A helical minibinder against a DUF6129 domain-containing protein from Vibrio

We start with an 81-residue minibinder that lays three of its helices against a largely helical surface. Its target is a DUF6129 domain-containing protein from Vibrio, possibly just one domain of it. All structures and binding outcomes here are computed, and none has been tested by experiment.

The target: MTTMDVVIVGEADIQQIGTVLEGLEYVDDDMISRMRLAYPHIRFTLCSEDDTGEREPYASYCGFDIHLVSSGAGACSLLTHNIEQCTGLVIALHEE

The starting design: KVEKLRRMAEQADLEEMAQLLHLFQVLFPDEIEARRAGAPPSPHPTKRERNMDQMIEIFFEVEERYKKEKAEADARNGNHN

Predicted complex (target, then binder):
Amino acid sequence: MTTMDVVIVGEADIQQIGTVLEGLEYVDDDMISRMRLAYPHIRFTLCSEDDTGEREPYASYCGFDIHLVSSGAGACSLLTHNIEQCTGLVIALHEE
Amino acid sequence: KVEKLRRMAEQADLEEMAQLLHLFQVLFPDEIEARRAGAPPSPHPTKRERNMDQMIEIFFEVEERYKKEKAEADARNGNHN
């Protein structure tokens, strides 16, 4: 269970985050700042789906997609589908 | 729709309920406090306001269930935390 010793983002956390945001039907920088207060260990990035291109999201909701990211040594966020490597979430807003 | 959230909350265990309650308290402290004080609903709610009202309703449903189940669990364990 070595990779689970430092659980940075849990699957339940992602489900709660996505389901709450979907229920509100609105996501902006203020809401993301509030999410950071609730989950200080999670890096949240808000962007447009144009910024993620055709990459397959980890989870898709009405109005946005969630992508998992891992933090690398070079400060670049790397998209991953492996929750065990996840240190952050990208919330990619759909067009509106 | 908030229905997915309601179903998730209905199936939540104690830890998951505590997580949801904490999340709502951080996200919507003013809205929760207004509902506790008995603030009347908007006569002409926007879609966003309607969605928020439903979210807050779910919060109070979870809070009631959590308090009940937490008290029962604490009684069994003789809570030392």

The binder's first helix gathers Lys4, Leu5 and Met8 around target Thr19. Its second helix sets Leu23 and Leu27 against target Met35 and its neighbors. From the fourth helix, Met55 covers target Val20, Gly23 and Leu24, while Lys47 and Arg48 reach a target loop at Glu25 and Tyr26. Every change is made on the binder, and we compare each variant with the running best.

Trial 1 is M55V, which shortens the methionine lying across target Val20, Gly23 and Leu24. Swapped into the running best, the change is not predicted to alter binding, so Met55 stays. Valine reaches only target Leu24, but binder Asn51 now leans on that leucine too, and binder Glu31 forms a salt bridge with target Arg34. These gains may offset the lost packing.

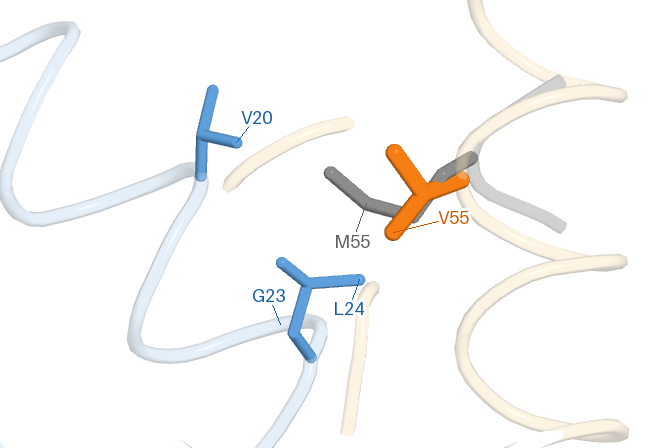
M55V beside target Val20, Gly23 and Leu24, with the old side chain in gray, the new one in orange and target residues in blue. These views use one predicted model apiece and draw its polar contacts as dashes; the description keeps to bonds found in a majority of the models.

Trial 2 is F24L, in the second helix, where the phenylalanine rests on target Val20. Computed against the running best, the outcome is positive for binding, and we carry F24L forward. Leucine still meets Val20, while binder Gln19 gains a hydrogen bond to target Tyr39 and binder His22 reaches target Ala38. Perhaps the smaller hydrophobic side chain lets the helix settle more comfortably.

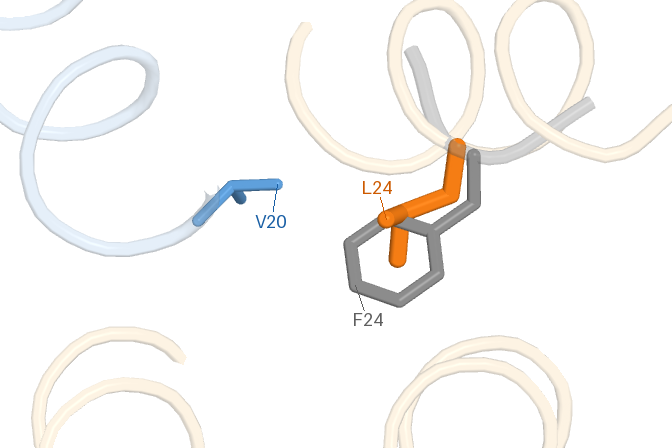
F24L beside target Val20.

Trial 3 is E16R, reversing the charge of a second-helix residue that has a backbone hydrogen bond with target Gln16. With E16R on the binder, predicted binding is flat, and we keep the glutamate. Arginine touches target Ala12, pairs with Asp13 and hydrogen-bonds to Gln16. However, binder Gln19, Leu23 and Leu24 each give up an interaction, which may cancel the benefit.

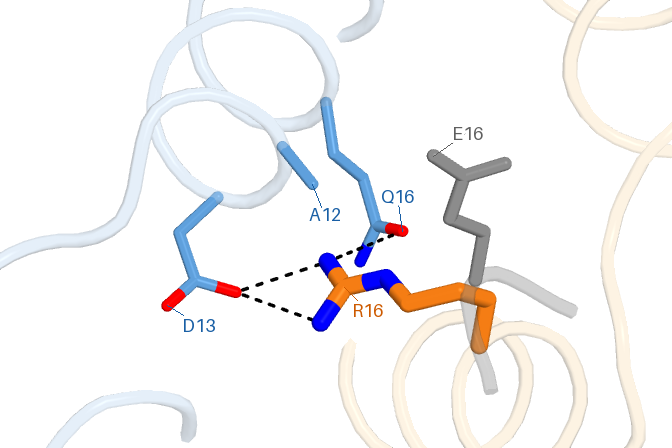
E16R with target Ala12, Asp13 and Gln16.

Trial 4 is Q19H. This second-helix glutamine lies against target Gln16 and Tyr39 and hydrogen-bonds to the tyrosine. Modeled engagement of the target persists essentially unchanged, and the running best stands. Histidine hydrogen-bonds to target Asp13 instead. Binder Arg48 gains hydrogen bonds to the target backbone, while some packing on target Val20 and Gly23 disappears. It looks like an even trade.

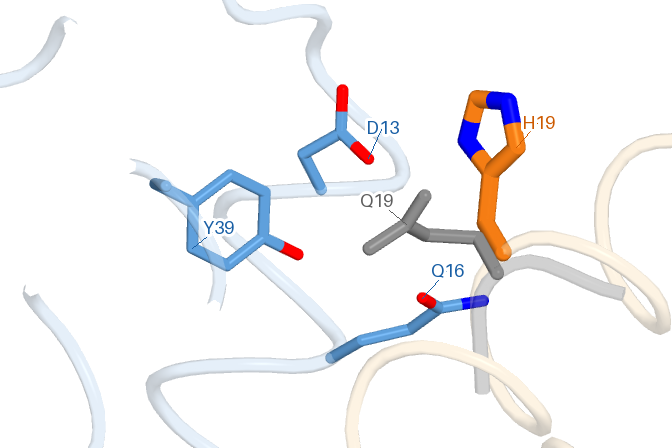
Q19H with target Asp13, Gln16 and Tyr39.

Trial 5, Q19L, replaces the same glutamine with a side chain that cannot hydrogen-bond to target Tyr39. The binder is predicted to hold the target about as firmly, so we leave the change aside. Leucine only grazes target Ala12, Asp13 and Gln16, which suggests that the glutamine's contacts are dispensable.

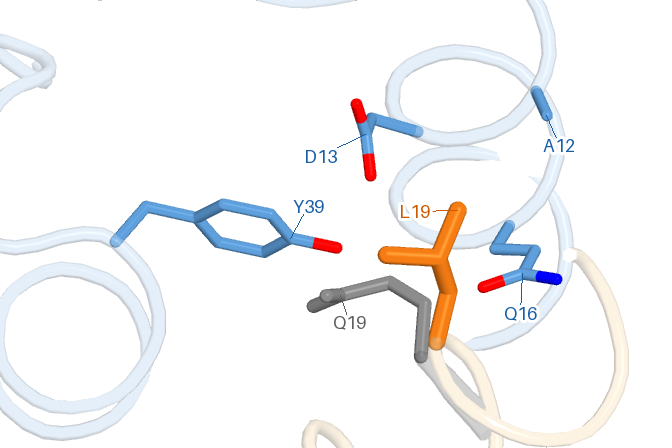
Q19L with target Ala12, Asp13, Gln16 and Tyr39.

Trial 6, Q19P, puts proline in place of that glutamine beside target Gln16 and Tyr39. With Q19P applied, binding is expected to be maintained, and again Gln19 stays. Proline scarcely reaches target Gln16. It often disrupts helices, but may be tolerated here because the position lies early in its helix.

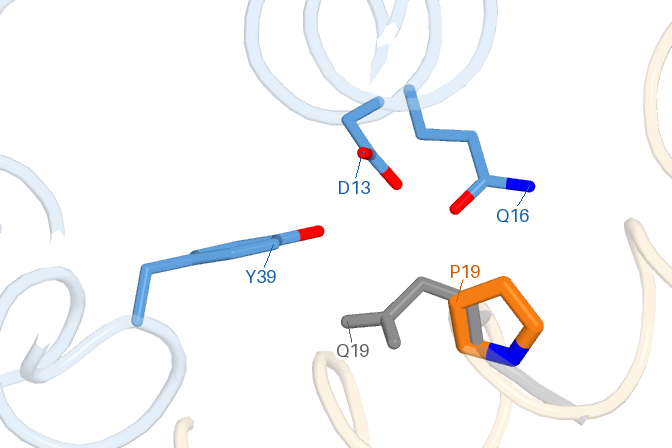
Q19P with target Asp13, Gln16 and Tyr39.

Trial 7 combines Q19W and M55Q, changing both the glutamine next to target Tyr39 and the methionine over target Val20, Gly23 and Leu24. Swapped into the running best, the pair impairs predicted binding and is dropped. Tryptophan rests on Tyr39, and Gln55 trades the methionine's packing for a hydrogen bond to the backbone of Val20. A polar amide may be poor cover for this hydrophobic patch, though we cannot separate the two changes.

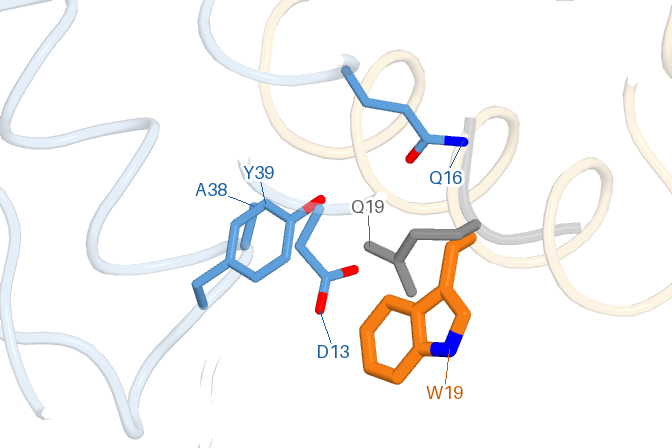
Q19W with target Asp13, Gln16, Ala38 and Tyr39.

Trial 8 combines K4H and L23V. Binder Lys4 touches target Thr19 and forms a salt bridge with Glu22, while binder Leu23 sits among target Gln16, Val20, Met35 and Tyr39. The computed outcome is flat for binding, and neither change is kept. Histidine retains Thr19 and hydrogen-bonds to Glu22, and valine contacts target Val20, Met35, Ala38 and Tyr39. Each plausibly does much of its predecessor's job.

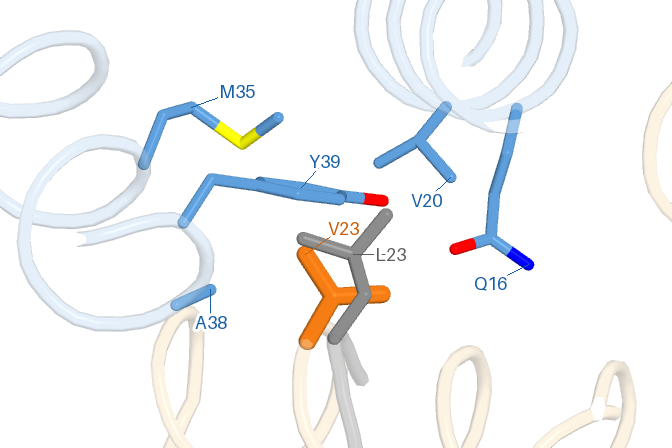
L23V with target Gln16, Val20, Met35, Ala38 and Tyr39.

Trial 9 is K47I, replacing the fourth-helix lysine that pairs with target Glu25. With K47I on the binder, predicted binding is level with the running best, which stays as it is. Isoleucine hardly touches Glu25. The salt bridge is probably worth little, as is common when water competes for surface charges.

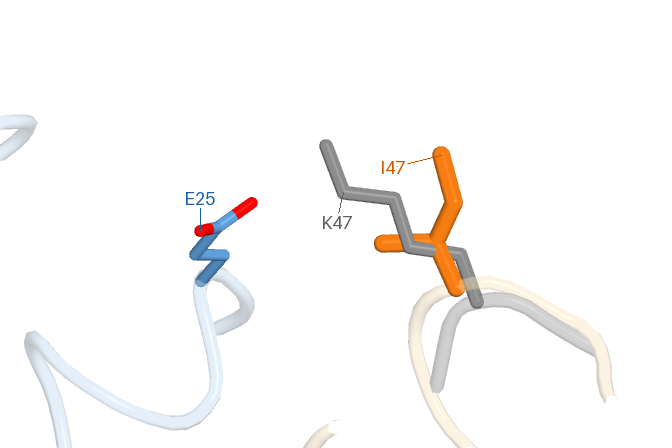
K47I beside target Glu25.

Trial 10 combines D13S and V26A. Binder Asp13 sits in a loop without lasting target contact, and Val26, in the second helix, touches target Leu37 and Ala38. Modeled engagement of the target intensifies, and both changes go forward. Ser13 stays off the interface, and Ala26 keeps only Ala38. Elsewhere, binder Leu23 reaches target Ile17 and binder Arg48 hydrogen-bonds to the backbone of target Tyr26, although binder Gln19 loses its bond to target Tyr39. Less bulk might improve the seating, or less negative charge might suit this acidic target; either change could be responsible.

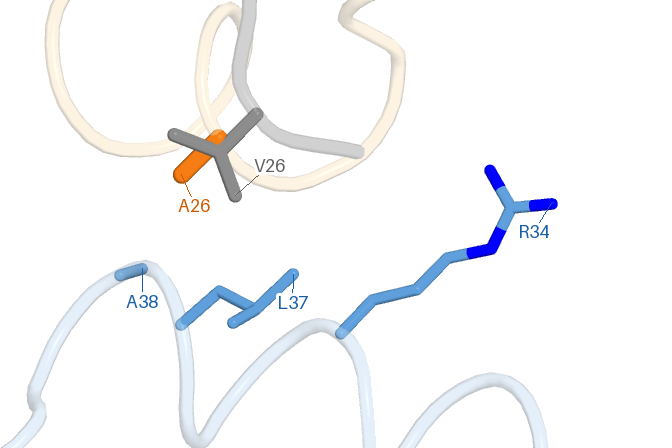
V26A with target Arg34, Leu37 and Ala38.

Trial 11 combines Q19Y and R48M. By now binder Gln19 only brushes target Ala12, Asp13 and Gln16. Binder Arg48 lies on target Tyr26, hydrogen-bonds to its backbone and forms a salt bridge with Asp28. With this pair, the binder is predicted to hold the target less firmly, so we keep neither. Tyr19 remains marginal, and Met48 preserves the packing but neither polar interaction. That loss is the likelier cause, although it is not tested alone.

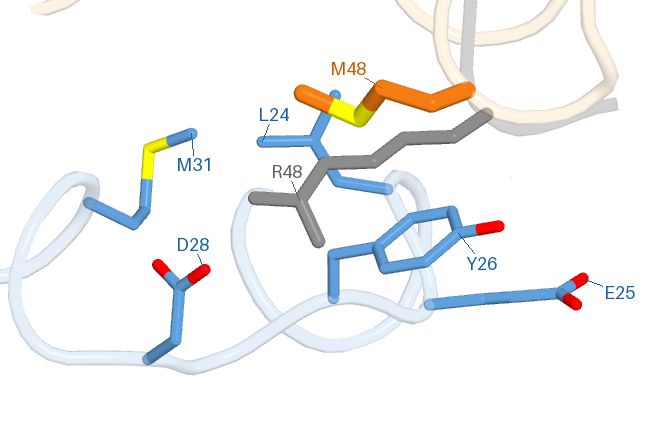
R48M with target Leu24, Glu25, Tyr26, Asp28 and Met31.

Trial 12 is K1S, at the binder's amino terminus, where lysine skims target Glu22, Gly23 and Glu25. With K1S applied, binding is expected to be enhanced, and this becomes the running best. Serine merely grazes Gly23, so the contacts do not explain the gain.

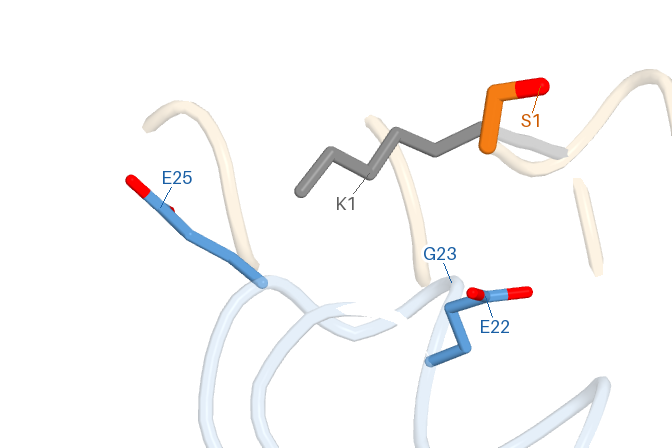
K1S with target Glu22, Gly23 and Glu25.

Trial 13 combines R48M and M55F, replacing the arginine that holds target Tyr26 and Asp28 and the methionine on target Val20, Gly23 and Leu24. Swapped into the running best, the pair severely impairs predicted binding and is dropped. Met48 again keeps only its packing on Tyr26, while Phe55 touches the same residues as the methionine did. The fall is larger than in trial 11, hinting that a rigid ring fits this patch poorly, though the contacts themselves do not show it.

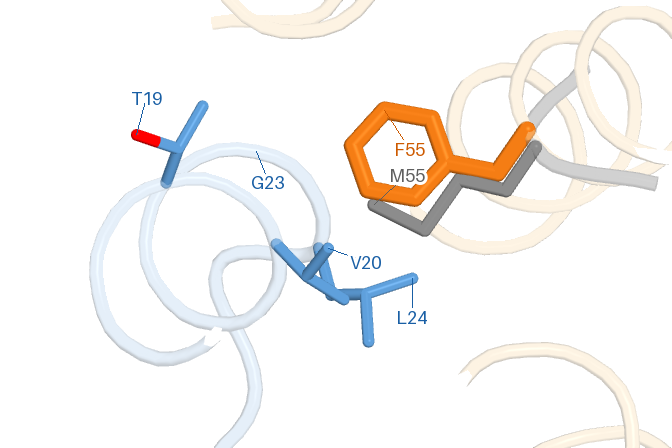
M55F with target Thr19, Val20, Gly23 and Leu24.

Trial 14 combines Q19F and E33A. Binder Gln19 has only glancing contacts, and Glu33, in the third helix, has no steady ones. Computed against the running best, the outcome is negative for binding, and neither change stays. Ala33 remains off the interface. Phe19 packs against target Asp13, Gln16, Ile17 and Tyr39, but binder Leu20 and Leu23 lose their hold on Gln16. The ring may be gaining its place at its neighbors' expense.

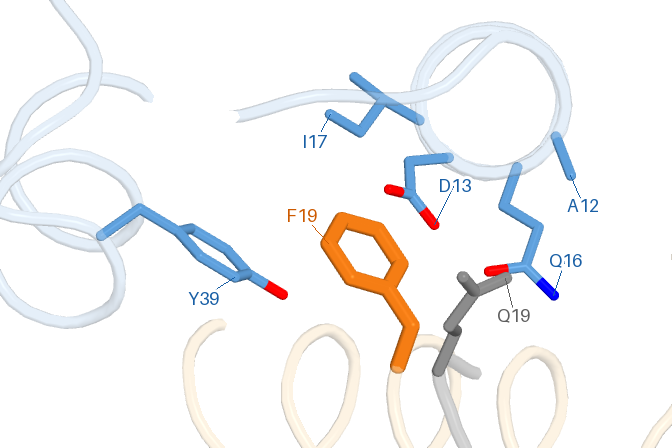
Q19F with target Ala12, Asp13, Gln16, Ile17 and Tyr39.

Trial 15 is K4R, at the first-helix lysine that touches target Thr19 and pairs with Glu22. With K4R on the binder, predicted binding is flat, and we keep lysine. Arginine makes both of the same interactions, so either long, positive side chain seems to serve.

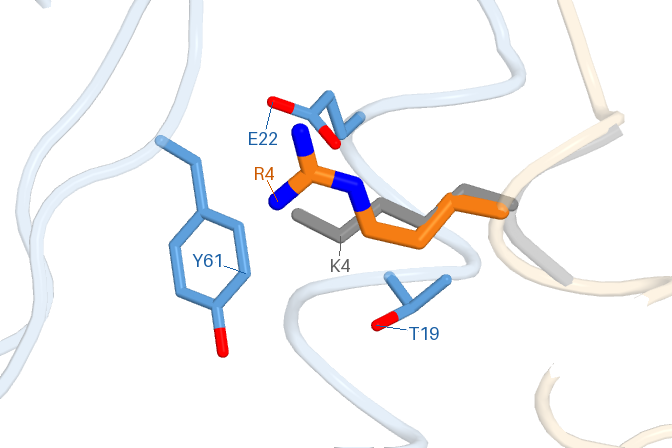
K4R with target Thr19, Glu22 and Tyr61.

Trial 16 combines Q19F and L23F, changing the lightly engaged glutamine and the leucine that now sits among target Gln16, Ile17, Met35 and Tyr39. Modeled engagement of the target wanes, and the running best stands. Phe19 packs as in trial 14, and Phe23 exchanges Gln16 for target Val20. Binder Leu20 again loses its packing and backbone hydrogen bond with Gln16. That repetition points toward Phe19, though it never appears alone.

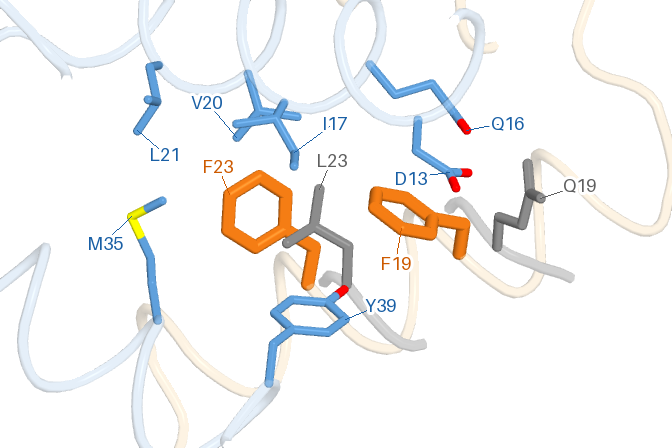
L23F and Q19F with target Asp13, Gln16, Ile17, Val20, Leu21, Met35 and Tyr39.

Trial 17 combines K4L and E31D. Both old residues form salt bridges, binder Lys4 with target Glu22 and binder Glu31, in the third helix, with target Arg34. With these changes applied, binding is expected to be reduced, and we keep neither. Leucine still rests on target Thr19 but has no charge, and the shorter aspartate makes no stable contact. The lost bridges probably explain the decline, in shares we cannot assign.

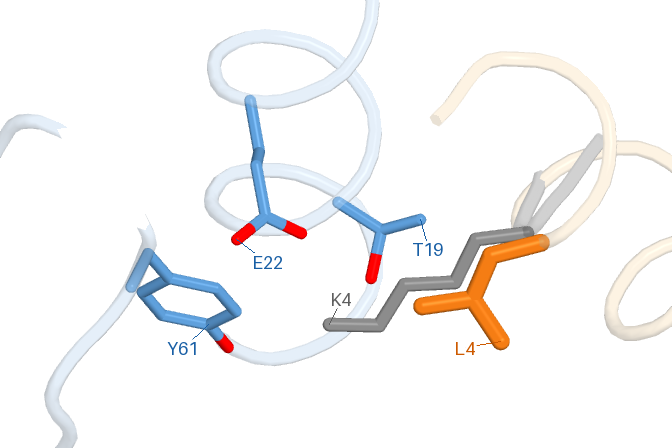
K4L with target Thr19, Glu22 and Tyr61.

The best design overall is the one from trial 12, carrying K1S, D13S, F24L and V26A. It is predicted to bind far better than the start, and its interface is modeled with confidence.

Its sequence: SVEKLRRMAEQASLEEMAQLLHLLQALFPDEIEARRAGAPPSPHPTKRERNMDQMIEIFFEVEERYKKEKAEADARNGNHN

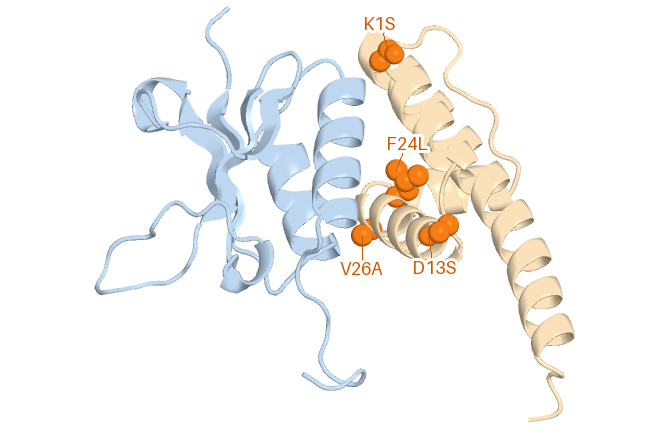
The final complex, with the target in pale blue, the binder in pale orange and the side chains that differ from the start as orange spheres.

So what does this target want from a binder? The predictions favor moderately sized hydrophobic side chains against its helices. Binder Leu5 and Met8 cover target Thr19, binder Leu20 holds target Gln16, binder Leu23 and Leu27 meet target Met35, and binder Met55 lies over target Val20, Gly23 and Leu24. Valine appears tolerable at binder positions 23 and 55. Smaller residues are favored at several binder sites: leucine at 24, serine at 1, and alanine at 26 together with serine at 13.

Around that core, the predictions favor long, complementary charged side chains: binder Arg48 for target Tyr26 and Asp28, binder Glu31 for target Arg34, and lysine or arginine at binder position 4 for target Glu22, where a hydrogen-bonding histidine may also do. Binder Lys47 seems dispensable. The cautions all come from paired changes, so they are less certain, but the predictions argue against removing the polar contacts at binder positions 4, 31 and 48, against glutamine or phenylalanine at 55, and against phenylalanine, tyrosine or tryptophan at 19.